Researcher: How does a nanobody grip a surface where a helix runs into a strand, mixing greasy side chains, charges and backbone groups? The target is a Dabb family protein from Burkholderiaceae.

Target: MYLHIVMMAFNKEISPSLRTQFEKWFQNTARDCDGVERFDFVDNQSRTSASYSHALVSVFSSKQALDAYRASAAHSKMMAELGYYIKEIAVLDTDLEQHCRL

Starting nanobody: DVQLQASGGGSVQAGGSLRLSCVASQNLPPDVLLGWYRQVPGSQRERVALIAGDTTRYAGSVEGRFTISRDNAKNSIYLQMNNLKPEDSAVYYCRAFQDGSYWGQGTQVTVSS

In silico complex, binder last:
């Protein structure tokens, strides 16, 4: 299982209608990809998170599945559309099976 | 750790053309989000053009006049600016979205009427 988290800060407040548009772009991107175990666009509810208001939380069956997702035309379209609203991102990619559980 | 080097700015009369270039210090994945932004004094940097894979997006004020492109073999991003207007005068910045955000240093574009 390969974890892919993208923390997002936006250059404007995200209205309910805009949030719905983001969900559609993400859903379209994931729909045709193999090996997607989890794929959620979530609000950051932390009191101490500065400007990172949202995240994509995803799990892929392998790194190859993540690489295929990133290389897809649907992903490129989503990145260009969403990128208009992005101020900053922070990415965590890790193989969950390389580490002992604590 | 990606460093971006922007160039190609200068002064031009209205109606003229310029081509901006931005060279990355290392290979950028073909699907990474890349862009050009601009800033006038006292304002925030604003999006001008974005590219990811074969998909492009432009600010409405430049659509039809500006073209973003990339050359993966040269690790380079370009902005072809045609039919320039005085309103296009700004410092232009290239940007890459990879594991975070990486910015080039600015290059000045000045369009005289």
């Amino acid at each position: 299982m390969y974890l892919h988290i993208v923390m997002m800060a936006f250059n404007k407040e995200i209205s309910p209608s805009l949030r719905t548009q983001f969900e559609k772009w993400f859903q379209n991107t994931a729909r045709d990809c193999d090996g997607v175990e989890r794929f959620d666009f979530v609000d950051n509810q932390s009191r101490t998170s500065a400007s990172y208001s949202h995240a994509l939380v995803s799990v892929f069956s392998s790194k190859q599945a993540l690489d295929a997702y990133r290389a897809s035309a649907a992903h490129s379209k989503m990145m260009a559309e969403l990128g208009y609203y992005i101020k900053e991102i922070a990415v965590l990619d890790t193989d969950l099976e390389q580490h002992c559980r604590l | 750790d990606v460093q971006l080097q922007a160039s190609g700015g200068g002064s031009v009369q209205a109606g003229g053309s310029l081509r901006l270039s931005c060279v990355a210090s290392q290979n950028l994945p073909p699907d990474v989000l890349l862009g050009w932004y601009r800033q006038v004094p006292g304002s925030q940097r604003e999006r001008v053009a974005l590219i990811a894979g074969d998909t492009t997006r432009y600010a409405g004020s430049v659509e039809g006049r500006f073209t973003i492109s990339r050359d993966n073999a040269k690790n380079s991003i370009y902005l072809q600016m045609n039919n320039l207007k005085p309103e296009d005068s700004a410092v232009y910045y290239c940007r890459a979205f990879q594991d975070g955000s990486y910015w080039g240093q600015g290059t000045q574009v000045t369009v005289s009427s």

Modeller: Every structure and binding effect here is a computer prediction, not a measurement. Numbering runs sequentially along each chain, without an antibody scheme. Initially, the binder's CDR1, CDR2 and framework R47 face the target's helical stretch from R70 to Y84, while CDR3 meets I86 to E88, where the strand begins. Each mutant is compared with the parent, the best design up to that point.

Researcher: Tell me if L50K with R57Y in the binder's CDR2 compromises binding.

Modeller: Yes, predicted binding is badly compromised. In the parent, L50 rests on target G83, while R57 lies against Y84, forms a salt bridge with E81 and hydrogen-bonds to its backbone. The mutant has no reliable placement. Adding a charge at a nonpolar contact and removing a charge partner could both contribute.

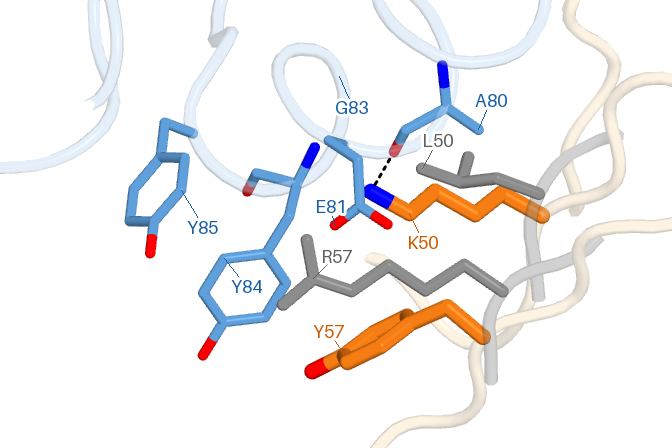
R57Y and L50K near target E81, G83 and Y84, with old side chains gray, new ones orange and target residues blue. Dashes in these pictures mark polar contacts in a single prediction; the description keeps to bonds found in a majority of the models.

Researcher: Any binding penalty from G100R in CDR3?

Modeller: None; it's a predicted bonus, and this becomes the parent. Arginine only grazes target I89, as glycine did, but binder D99 gains a backbone-to-backbone hydrogen bond with target V91. Replacing flexible glycine may settle the loop against the strand.

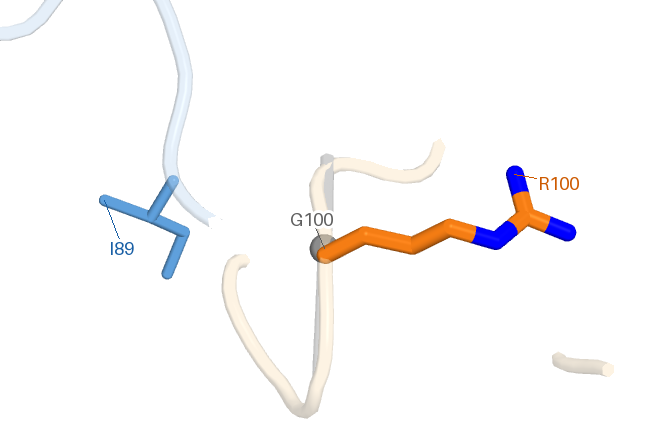
G100R beside target I89.

Researcher: Would D99W, next door, help or hurt the interaction?

Modeller: Hurt, severely, by prediction. D99 makes that backbone bond to target V91, and with tryptophan no trustworthy complex emerges. Tryptophan has the same backbone groups, so perhaps its bulk, or the loss of aspartate, alters the loop's shape.

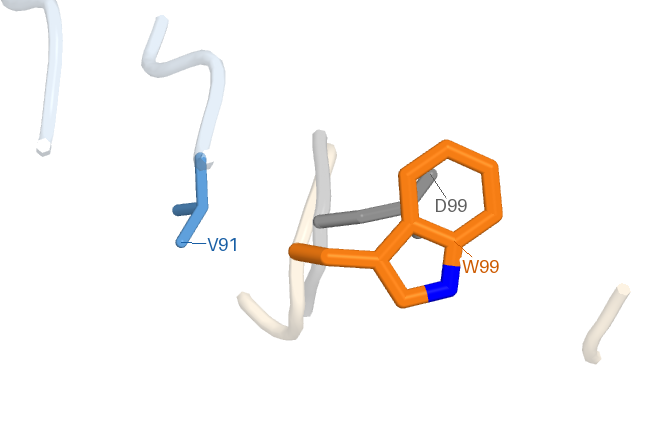
D99W beside target V91.

Researcher: I need a binder at least as good as the parent. Does L50G with R100L clear that bar?

Modeller: No, it is predicted to fall far short, with no dependable docking. Glycine removes the side chain covering target G83, and leucine replaces an arginine that only skims I89. I suspect the lost packing, but the replacements aren't separated.

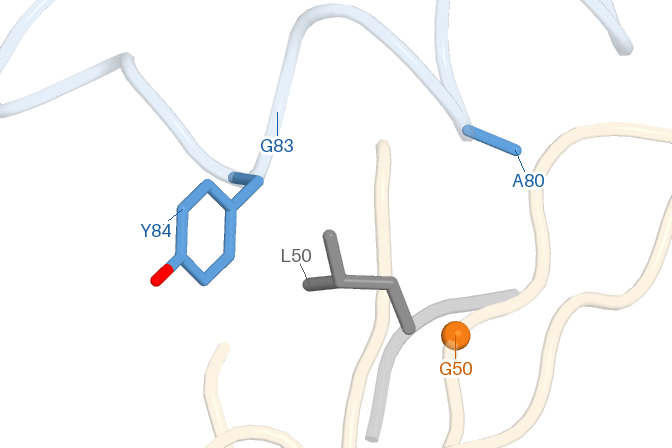
L50G near target A80, G83 and Y84.

Researcher: Would R95M in CDR3 disrupt binding?

Modeller: Yes, modelled binding weakens. R95 forms a salt bridge with target E88 and a hydrogen bond to the K87 backbone. Methionine is long but uncharged and keeps no lasting contact. Binder S101 gains a hydrogen bond to the target's I89 backbone, apparently too little to compensate.

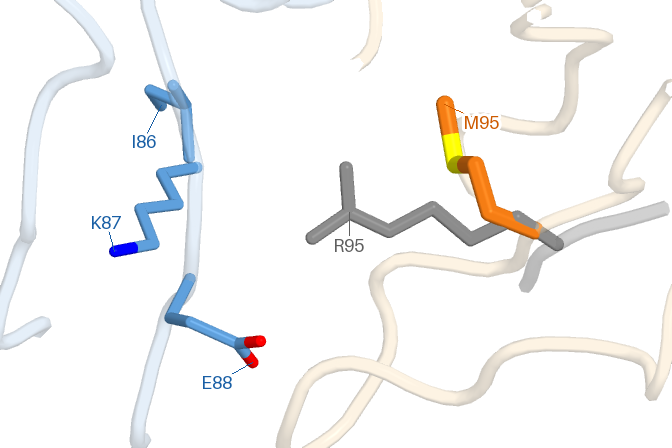
R95M near target I86, K87 and E88.

Researcher: Tell me if P30S with D31Y in CDR1 compromises binding.

Modeller: It doesn't; it strengthens predicted binding, and both replacements enter the parent. Position 30 stays off the target. D31 touched target R70, whereas Y31 reaches both R70 and H75, and binder L50 now also meets Y84. An aromatic ring suits the flat groups of arginine and histidine, though serine may contribute by freeing the loop.

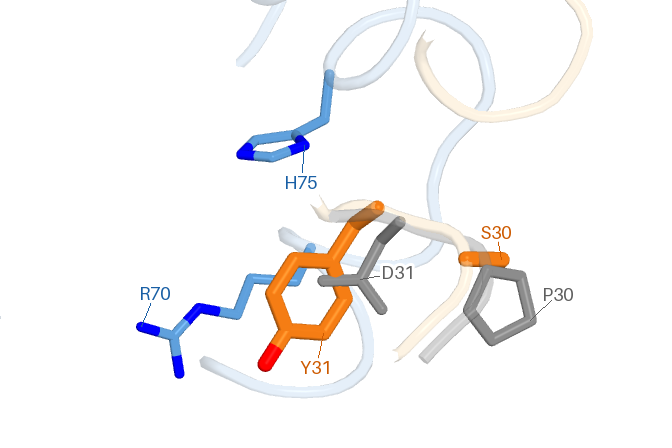
D31Y and P30S with target R70 and H75.

Researcher: Any binding penalty from F97D in CDR3?

Modeller: Yes, a predicted penalty. F97 covers target I86 and I89, while aspartate reaches only I89. Binder S101 rearranges its contacts along the strand, and L50 loses target Y84. A small, charged side chain is probably a poor partner for these greasy isoleucines.

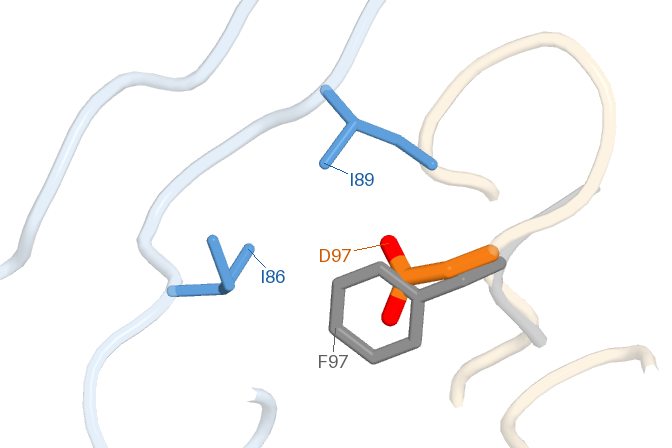
F97D with target I86 and I89.

Researcher: Would R95V with S101D, both in CDR3, help or hurt?

Modeller: Hurt, and the computed loss is large. Valine gives up R95's hydrogen bond to the target's K87 backbone. S101 hydrogen-bonds with target E88, including through its backbone; aspartate instead lies against E88 and bonds to the I89 backbone. Removing a positive charge and adding a negative one near glutamate plausibly compounds the damage.

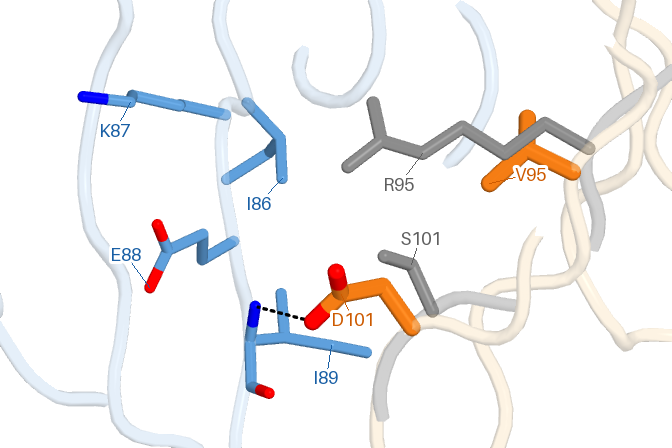
S101D and R95V along target I86 to I89.

Researcher: Does A52S in CDR2 give a binder at least as good as the parent?

Modeller: Yes, it roughly matches it in the predictions, so the parent stays. Either residue sits against target S76, which binder T55 now touches too. Binder R47 and R57 lose hydrogen bonds to the target backbone, and L50 loses Y84, yet no clear cost follows. The site seems to accommodate a small hydroxyl.

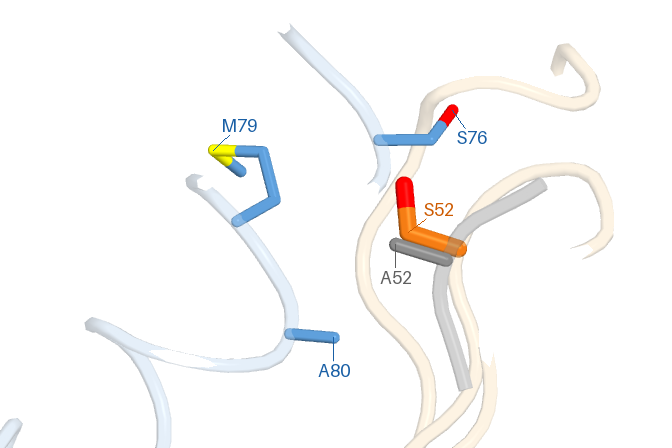
A52S near target S76, M79 and A80.

Researcher: Would L50V in CDR2 disrupt binding?

Modeller: Yes, predicted binding is heavily disrupted. Leucine spans target G83 and Y84, but valine meets A80 instead and the nanobody repositions. Binder R47 and R95 find new backbone partners, while R57 loses its bond to the E81 backbone. Glycine leaves an open patch on the helix, and leucine's reach and shape probably fill it as valine cannot.

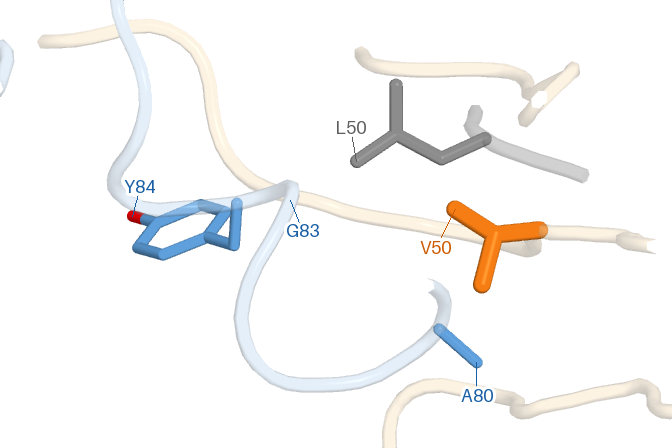
L50V with target A80, G83 and Y84.

Researcher: Tell me if L50I, T55Y and R57Y in CDR2, plus R100Q in CDR3, compromise binding.

Modeller: Yes, severely, in the model. I50 moves from target G83 and Y84 to A80, and Y57 loses arginine's hold on E81 and Y84. Y55 adds target S76 to K77 and A80, and Q100 leans on E88. But the binder sits differently, losing its backbone bonds to K87 and V91. The displacement resembles that with L50V, although no single replacement can be blamed.

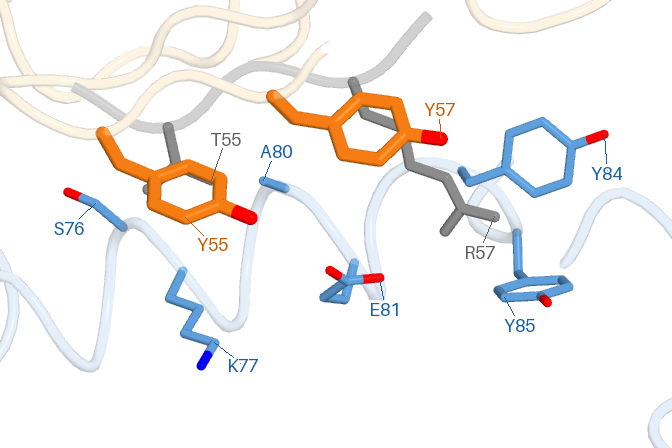
T55Y and R57Y near target S76, K77, A80, E81 and Y84.

Researcher: Any binding penalty from L50Y and G53P in CDR2 with Q98Y and D99T in CDR3?

Modeller: Yes, a heavy predicted penalty, with no credible bound arrangement. Parent G53 and Q98 only brush the target, whereas L50 covers G83 and Y84 and D99 pairs with the V91 backbone. Tyrosine might crowd the helix, and proline or threonine might reshape their loops; these possibilities remain entangled.

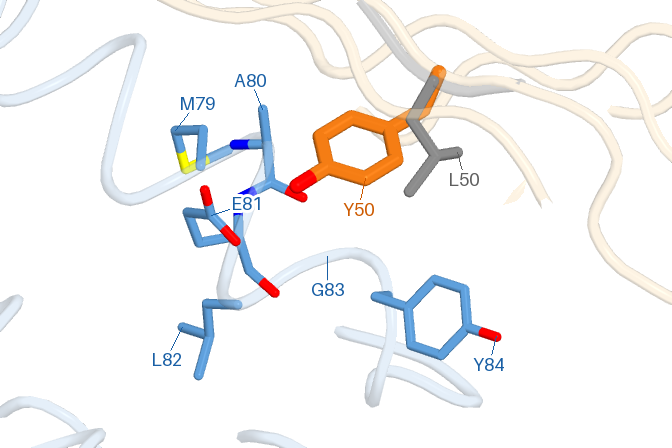
L50Y near target M79 to Y84, with the mutant laid onto the parent's pose.

Researcher: Would L34A in CDR1 with T55N in CDR2 help or hurt?

Modeller: Neither, really, as computed, and the parent is kept. Position 34 has no persistent target contact either way. N55 retains threonine's contact with target K77 but loses A80, while binder Y31 picks up A71. Threonine's fit there appears dispensable.

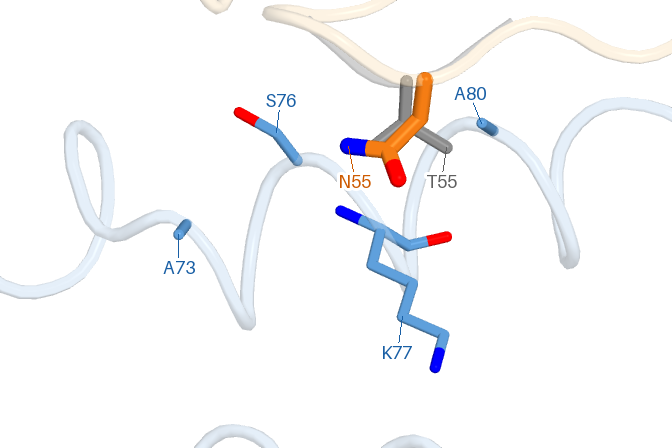
T55N near target S76, K77 and A80.

Researcher: I need to at least equal the parent. Do A52S, G53D and T55A in CDR2, with S101G in CDR3, clear that bar?

Modeller: Yes, the mutant is predicted to surpass it and becomes the parent. S52 still meets target S76, and D53 only grazes it, as glycine did. A55 moves from K77 and A80 to S76, while binder R57 gains A80. G101 keeps the backbone bond to target E88 despite losing serine's hydroxyl. Smaller side chains may allow closer seating, but no replacement earns individual credit, and A52S alone was neutral.

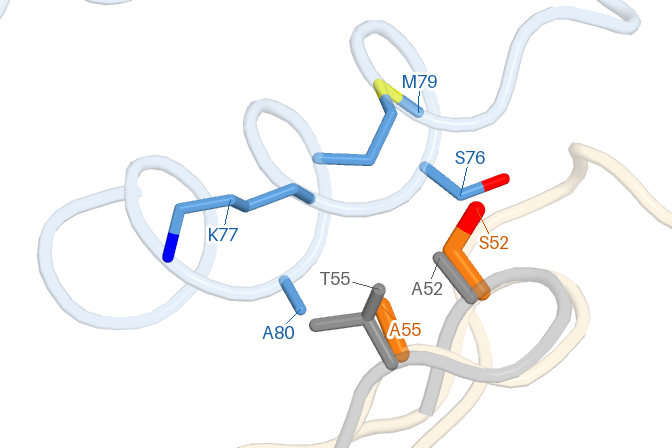
T55A and A52S near target S76, K77, M79 and A80.

Researcher: Would R95Q in CDR3 disrupt binding?

Modeller: Yes, binding is expected to weaken. Glutamine keeps neither the salt bridge to target E88 nor the bond to the K87 backbone. Binder R47 gains target N11 and F97 gains E88, without making up the difference. Since methionine also fares worse, arginine's charge and reach together probably matter.

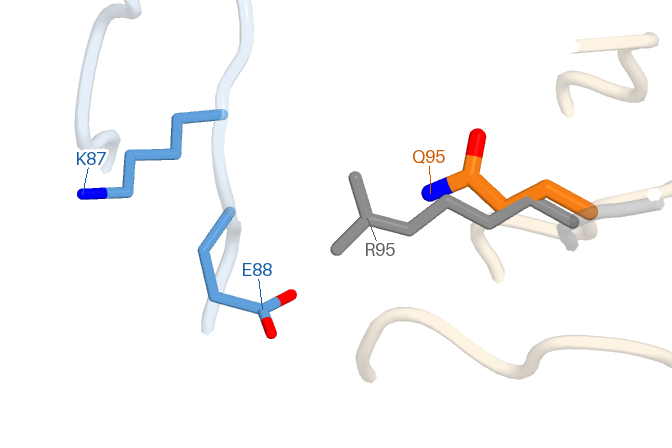
R95Q with target K87 and E88.

Researcher: Tell me if Y31Q and L33K in CDR1, S52Q in CDR2 and G101N in CDR3 compromise binding.

Modeller: Yes, predicted binding suffers greatly, and the mutant can't be placed with confidence. It removes the ring against target R70 and H75, puts a charge where leucine met M79, and enlarges the small residues facing S76 and E88. Any of these could be responsible.

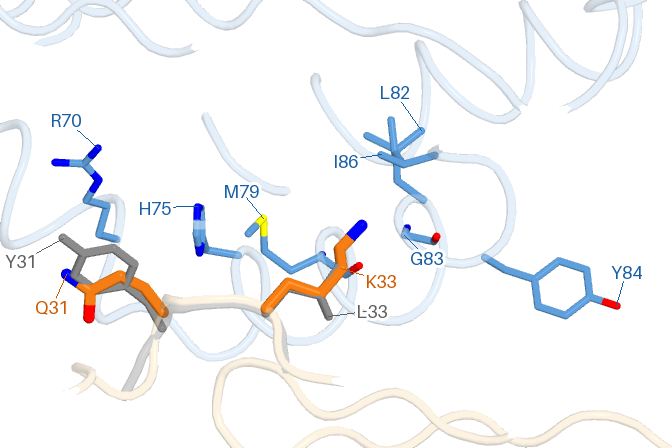
L33K and Y31Q near target R70, H75 and M79, with the mutant laid onto the parent's pose.

Researcher: Any binding penalty from T56V in CDR2 with Q98Y in CDR3?

Modeller: None predicted, and no bonus either, so the parent stands. Before and after, position 56 only skims target A80, and position 98 skims I89 and V91. Binder R57 adds some packing against E81. Both replaced side chains seem too peripheral to matter much.

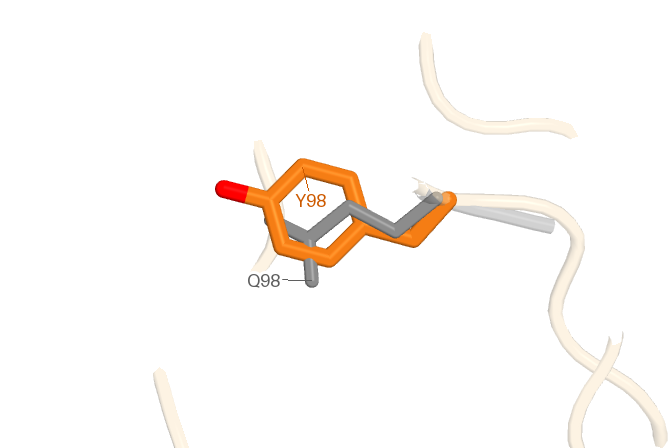
Q98Y, with no target residue close enough to be drawn.

Researcher: Would L50I and S52A in CDR2, with R95K and G101R in CDR3, help or hurt?

Modeller: Hurt, greatly, by prediction. I50 keeps target G83 and Y84 and adds A80, A52 still meets S76, and K95 preserves arginine's bonds to K87 and E88. However, R101 loses glycine's backbone bond to E88, binder D99 loses its bond to V91, and R57 leaves A80. Loosened strand pairing may explain the drop, though isoleucine's different branching could also contribute.

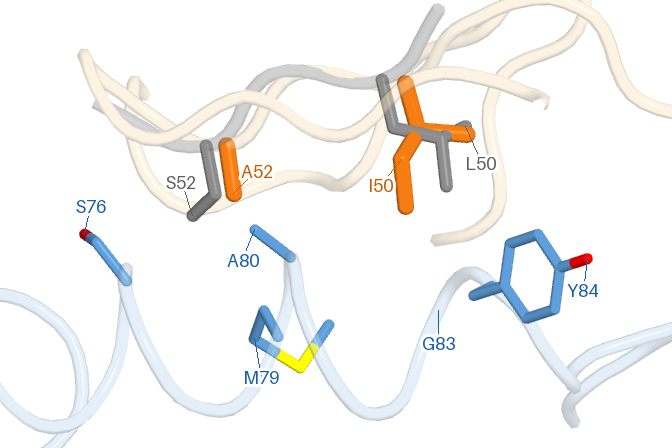
L50I and S52A near target S76, A80, G83 and Y84.

Researcher: Which design is best overall?

Modeller: The one carrying P30S, D31Y, A52S, G53D, T55A, G100R and S101G. It is predicted to bind far better than the start, with a confidently modelled interface.

Final nanobody: DVQLQASGGGSVQAGGSLRLSCVASQNLPSYVLLGWYRQVPGSQRERVALISDDATRYAGSVEGRFTISRDNAKNSIYLQMNNLKPEDSAVYYCRAFQDRGYWGQGTQVTVSS

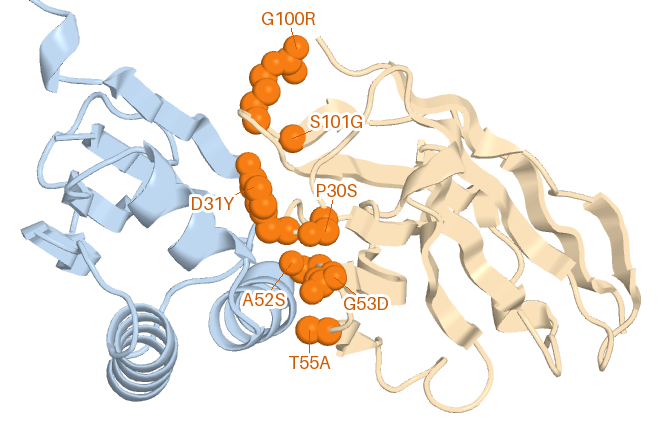
The final complex, target pale blue and binder pale orange, with side chains that differ from the start as orange spheres.

Researcher: What does this target want from a binder?

Modeller: On the helical side, the predictions favor leucine at binder 50 over target G83 and Y84. Every mutant changing it fares far worse, although only valine is tested alone. They also favor an aromatic at 31 against R70 and H75, and small residues at 52 and 55 beside S76, on evidence from combined replacements. The best design keeps binder L33 on target M79, R47 on Y84 and R57 paired with E81, though none is tested individually.

Along the strand, they favor arginine at binder 95 for target K87 and E88, a hydrophobic ring at 97 over I86 and I89, and a loop whose backbone bonds to V91 and E88, here through D99, R100 and G101. Binder positions 34, 56 and 98 look tolerant. The predictions argue against shortening L50, neutralizing R95, putting an acid at 97 or placing tryptophan at 99.